Client: The target is a Death-on-curing family protein, with this sequence: MQSTKYLTEKQVIAINVKAIQDFSPKEQVGVKVPEVLNATIEGVKQSFGGVELYETIERKAAFIYRNIAQKHAFHNANKRTAFTSMVIFLKLNSINFECTQDEAVQFTLRVVNDKNLTLEGIETWIKRHCK

The starting minibinder is: NDDDDPADSEASKYDNGLFGFAKNFASFVPYFDPDVEITEQEYADKIKELAKKSKSDALFLIALYAFRHGGKLSERIAEIKKEILQ

Predicted complex (target, then binder):
Amino acid sequence: MQSTKYLTEKQVIAINVKAIQDFSPKEQVGVKVPEVLNATIEGVKQSFGGVELYETIERKAAFIYRNIAQKHAFHNANKRTAFTSMVIFLKLNSINFECTQDEAVQFTLRVVNDKNLTLEGIETWIKRHCK
Amino acid sequence: NDDDDPADSEASKYDNGLFGFAKNFASFVPYFDPDVEITEQEYADKIKELAKKSKSDALFLIALYAFRHGGKLSERIAEIKKEILQ
């Protein structure tokens, strides 16, 4: 039985720094709301009575993606950091994600803006794009 | 939202775009994975290879090395970083 492999706070911060350096180097790097980042990294692992709150790899990925993007854990590049963290988390767990550039942008905007999009809706979209 | 630059959220001015940026990280995934053993030589070789194309990618891999090694660089990796920053 193989356990889930998780990202650390430092790894997500490194993704944010690289995203800013590569695409928007004039923007402020770093964590804006440390509590959101901590809640994301520790919250995705949570269980109660031996039952995980986020029971599939894709649901865990959806939680990480939504929390970073929607709650603005970082000063800048939250959407790119969130999307990248989701893709990396899936790959760490042997799941390959593929989509078009337009799909990535449009769905990420939905994650942030669509009040009716549920965690399960995000999980379903992720699963649709995985092998 | 003021915290999310529209250019960042749109990703319109970059060849890699949002997914392309994330896909570029796929080559770094073994360096995130604690179950993958990576020798000093393998780190040094890959960092030098990346530096030929992208200093940003090479420096990122050095950061990933540090995360595995208590926030520290070996003498060898530190020397490579110094060379990259020249």

All structures and binding outcomes here are in silico predictions from a model's assessment of the interface, not measurements.

How does F19L fare?

Consultant: It ranks far better and becomes the parent sequence. In the binder's first helix, Phe19 lies against target Phe83, Phe97, Glu98 and Cys99. Leucine keeps Phe83 and Cys99 and settles against Thr100 and Gln101, although backbone hydrogen bonds to Gln101 disappear. A smaller, branched hydrophobic side chain probably fits this site more comfortably.

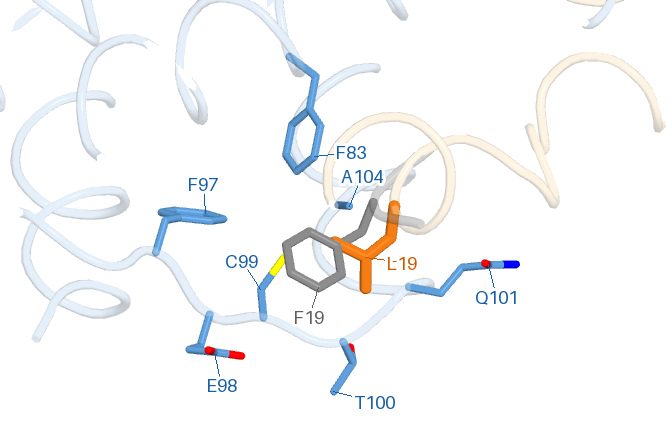
F19L beside target Phe83, Cys99 and Gln101, with the old side chain gray, the new one orange and target residues blue. Only one of the repeated predictions is pictured each time, with dashes for its possible hydrogen bonds; the text goes by what most predictions agree on, which may be fewer bonds.

Client: What about N16L/V29E, both in the first helix?

Consultant: Predicted binding is reduced, so neither is kept. Binder position 16 loses its backbone hydrogen bond to target Gln101. Glu29 meets target Lys91 and Leu92 as valine does, but a charge beside Leu92 may be unfavorable. Either replacement could be responsible.

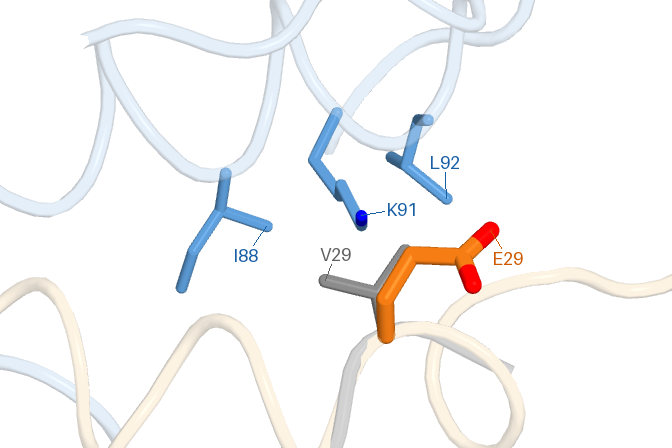
V29E with target Ile88, Lys91 and Leu92.

Client: And the D4N/F32Q mutant?

Consultant: It ranks worse than the parent sequence. Asp4, in the binder's opening loop, hydrogen-bonds to target Asn78 and the backbone of Asn76 and Ala77; asparagine loses these bonds. In the first helix, Phe32 covers target Leu7, Gln11, Ile15 and Ile88, a mostly hydrophobic patch that glutamine largely leaves. The binder also shifts on the target, further blurring the cause.

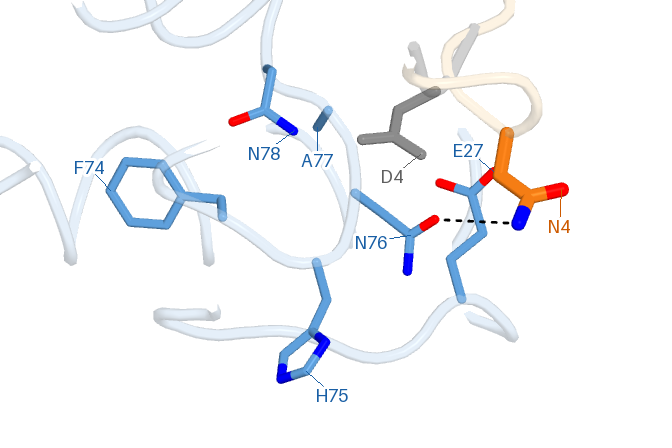
D4N near target Asn76, Ala77 and Asn78.

Client: What does F32L do alone?

Consultant: This mutant is predicted to bind worse and is set aside. Leucine stays against target Gln11 and adds a backbone hydrogen bond there, but no longer reaches Leu7, Ile15 or Ile88. In this parent sequence, the ring's breadth seems to supply something that a smaller hydrophobic group cannot.

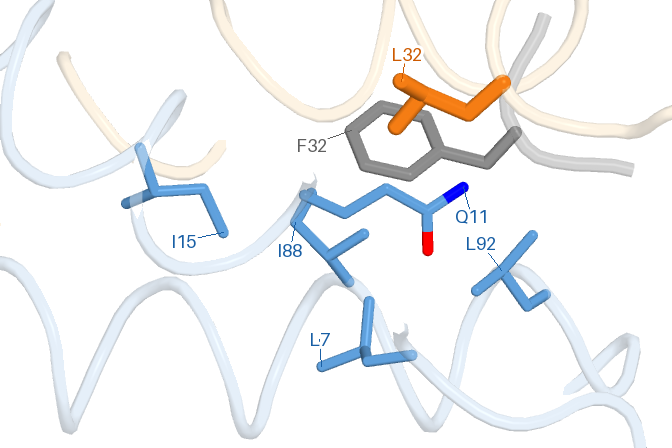
F32L among target Leu7, Gln11, Ile15 and Ile88.

Client: How does Y14T/A22K compare?

Consultant: It ranks far worse. Binder Tyr14 rests on target Gln101, Asp102 and Val105, whereas threonine only grazes Gln101. Further along the same helix, Ala22 sits against target Phe83 and Thr84; lysine instead reaches Val87 and hydrogen-bonds to the Phe97 backbone. A long, charged chain may not fit the alanine's space, though losing the tyrosine could matter as much.

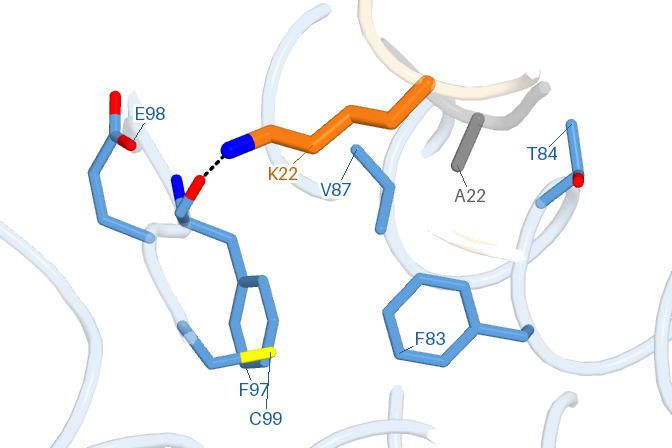
A22K with target Phe83, Thr84, Val87 and Phe97.

Client: What happens with D2S, in the opening loop?

Consultant: Predicted binding is essentially unchanged, and the parent sequence keeps Asp2. A salt bridge to target Lys32 gives way to a backbone hydrogen bond to target Glu27. These may offset each other, or both may contribute little.

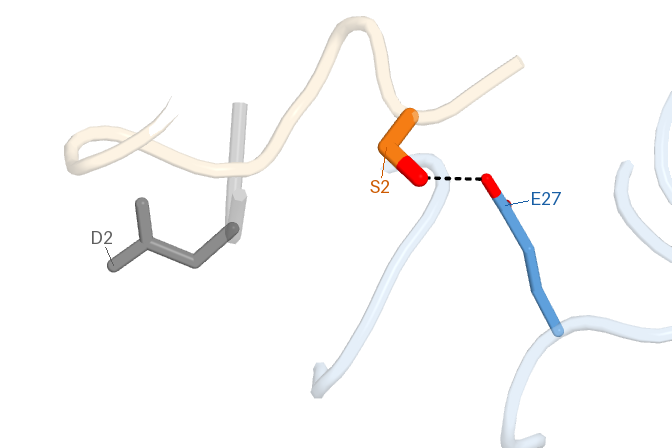
D2S near target Glu27, with the old binder superimposed on the new pose.

Client: And F21V, back in the first helix?

Consultant: It ranks about the same, so Phe21 stays. The ring contacts target Ile15, Lys18, Ala19, Phe23, Arg80 and Thr84, of which valine retains only Phe23 and Arg80. New contacts elsewhere may compensate: binder Leu18 gains target Lys79 and Thr108, and binder Phe28 gains target Lys18.

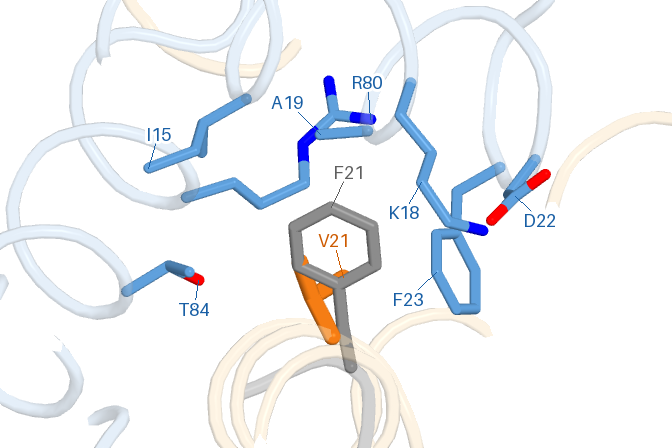
F21V amid target Lys18, Ala19, Phe23 and Arg80.

Client: What comes of D15R/F32L?

Consultant: By the model, it is less likely to bind. Arginine at binder position 15 gives up aspartate's salt bridge to target Arg80, and Leu32 again retains only target Gln11. Since F32L alone also ranks worse, this says little about the arginine.

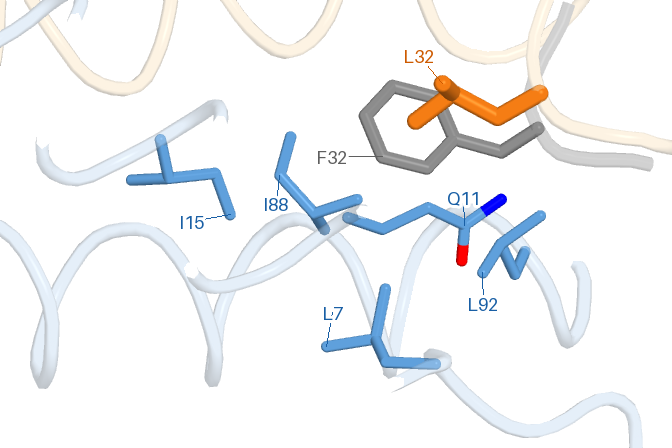
F32L, from D15R/F32L, facing target Leu7, Gln11 and Ile88.

Client: How about Y14R/F25Y?

Consultant: Predicted binding is greatly reduced. Binder Arg14 loses the tyrosine's contacts with target Gln101, Asp102 and Val105. Tyr25, in the same helix, keeps target Lys18 and Ile88 but loses Ile15 and Thr84, perhaps because its hydroxyl suits that largely nonpolar surface poorly. Both mutants lacking Tyr14 rank far worse, but neither isolates its role.

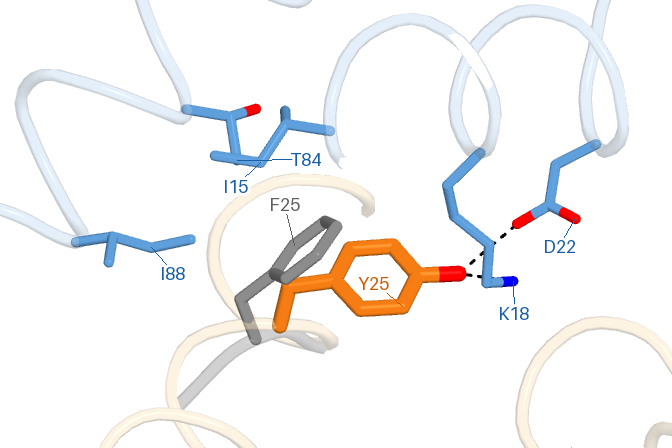
F25Y beside target Ile15, Lys18, Thr84 and Ile88.

Client: Where does L19D rank?

Consultant: Far worse than the parent sequence. Aspartate remains beside target Thr100 and Gln101 but loses leucine's contacts with Phe83 and Cys99. A carboxylate is costly to remove from water and offers little to those nonpolar side chains. Together with F19L, this suggests that both hydrophobicity and shape matter here.

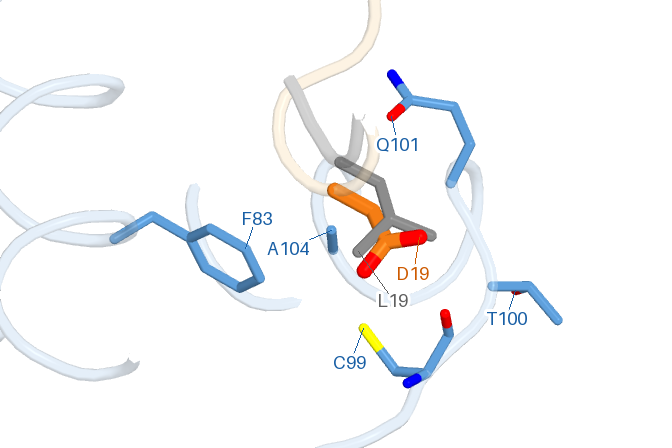
L19D with target Phe83, Cys99, Thr100 and Gln101.

Client: What is the prediction for N24Y/F25V?

Consultant: It ranks better, and both replacements enter the parent sequence. Binder position 24 only brushes target Lys18 with either side chain. Val25 keeps target Lys18, Thr84 and Ile88 while losing Ile15. In the binder's opening loop, Asp3 and Asp4 gain hydrogen bonds to target Asn78 and Lys79, respectively. The contacts at the replaced positions do not explain the gain, and neither can take sole credit.

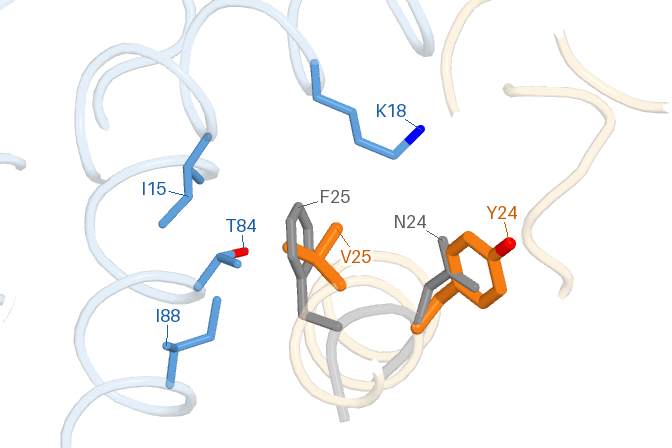
N24Y/F25V near target Ile15, Lys18, Thr84 and Ile88.

Client: What does S27T do on that background?

Consultant: Predicted binding stays about level, and the replacement is not carried forward. Binder Ser27, in the first helix, skims target Lys91, and threonine makes no consistent contact. The position appears peripheral.

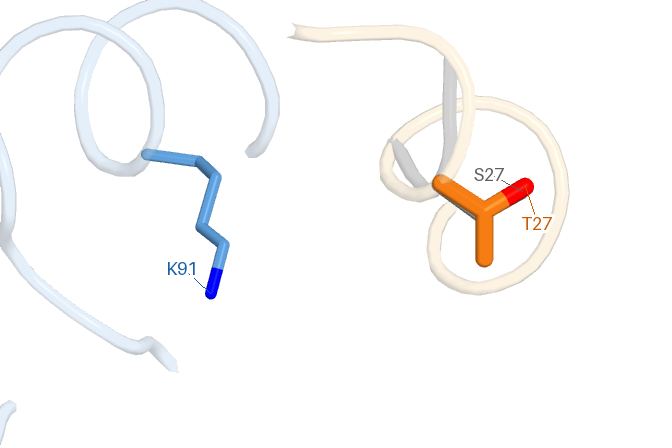
S27T near target Lys91.

Client: And F32L in this parent sequence?

Consultant: Here it ranks about the same, and Phe32 is retained. Leucine still touches only target Gln11, giving up Leu7, Ile15, Ile88 and Leu92. A similar loss accompanies a worse rank before N24Y/F25V, so the ring's value seems to depend on the surrounding sequence. The contacts do not show why.

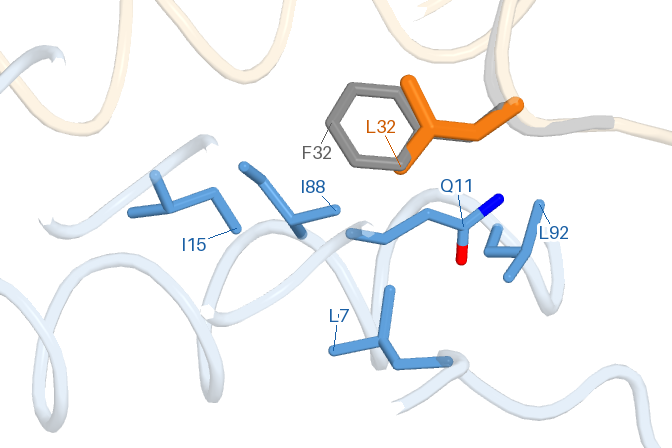
F32L with target Leu7, Gln11, Ile15, Ile88 and Leu92.

Client: How does D15R/F21W fare?

Consultant: Predicted binding is improved, making this the parent sequence. Compared with phenylalanine, binder Trp21 adds target Ile15 and Arg80, keeps Lys18, Ala19, Phe23 and Thr84, and hydrogen-bonds to Asp22. Its broad ring with an NH donor plausibly suits a nonpolar site bordered by an acid. Binder Asp15 has no stable contact in the preceding parent sequence, and Arg15 merely grazes target Gln101. The contacts point toward tryptophan, but no mutant isolates it.

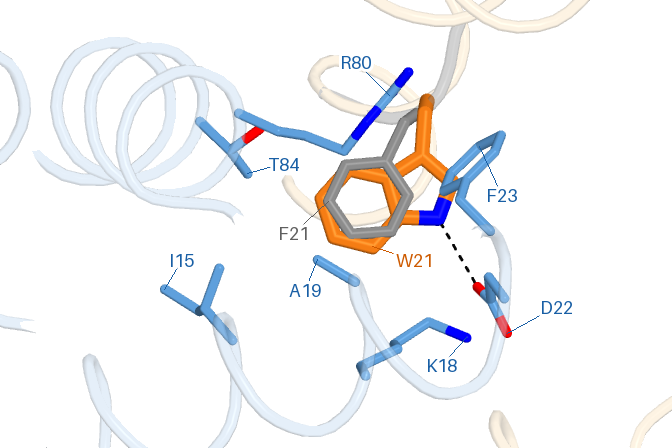
F21W among target Ile15, Asp22, Phe23 and Arg80.

Client: What about L18D/V25F?

Consultant: The model makes it far less likely to bind. Binder Leu18 nestles against target Arg80, Phe83, Ala104 and Val105. Aspartate forms a salt bridge with Arg80 and touches Phe23, but leaves the other, hydrophobic partners. Binder Phe25 keeps only target Lys18, losing Thr84 and Ile88. Earlier parent sequences tolerate Phe25, so Asp18 is the likelier cause, though phenylalanine may fit differently alongside Trp21.

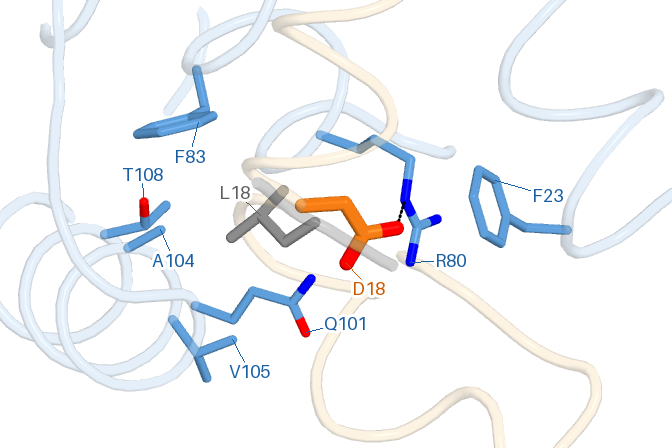
L18D with target Phe23, Arg80, Phe83, Ala104 and Val105.

Client: And P6V/W21M?

Consultant: It is predicted to bind worse and is not kept. In the binder's loop, Val6 retains proline's contact with target Lys79 and adds Leu109. Met21 loses target Ile15 and Lys18 and the hydrogen bond to Asp22. That fits a preference for tryptophan, but removing proline could also loosen the loop.

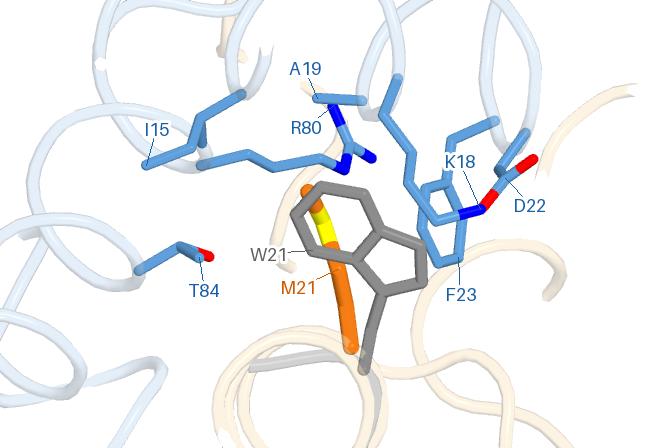
W21M beside target Ile15, Lys18, Asp22 and Phe23.

Client: Which design ranks best overall?

Consultant: The one carrying D15R/F19L/F21W/N24Y/F25V. It ranks far better than the start, and its interface is predicted with confidence. Its sequence is: NDDDDPADSEASKYRNGLLGWAKYVASFVPYFDPDVEITEQEYADKIKELAKKSKSDALFLIALYAFRHGGKLSERIAEIKKEILQ

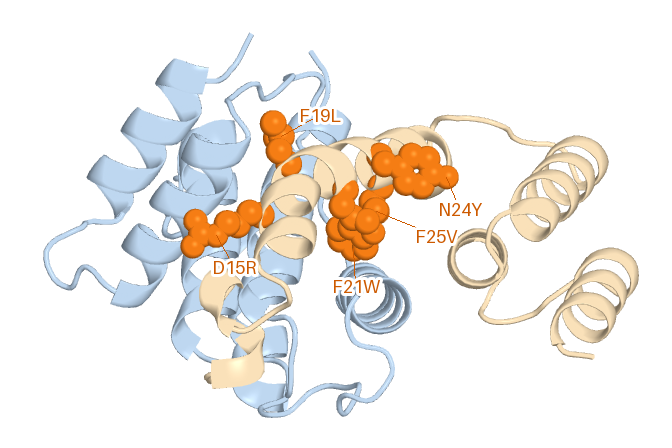
The whole final complex, with the target pale blue, the binder pale orange and side chains that differ from the start as orange spheres.

Client: So what does this target want from a binder?

Consultant: The predictions favor a hydrophobic face on the binder's first helix, with each side chain sized to its site. The clearest case is Leu19 against target Phe83 and Cys99, flanked by binder Leu18 and the small Ala22. Tryptophan at 21 offers broad packing and a hydrogen bond to target Asp22, although valine matches phenylalanine there in an earlier background. Binder Val25, Val29 and Phe32 extend the face around target Ile88, with the ring at 32 the safer choice over leucine.

Polar contacts border this face. Binder Asp4 hydrogen-bonds to the target backbone at Ala77 and Asn78, and binder Asp33 and Asp35 pair with target Lys5. From the third helix, Ser56 and Asp57 engage target Lys18 while Phe60 and Phe67 cover target Ala14, though no mutant probes that helix.

Above all, the predictions disfavor aspartate at binder position 19. Paired replacements also caution, less firmly, against charges at 18, 22 and 29, tyrosine at 25, and losing Tyr14 or Asp4. They favor keeping the hydrophobic face intact over trading part of it for a new salt bridge or hydrogen bond.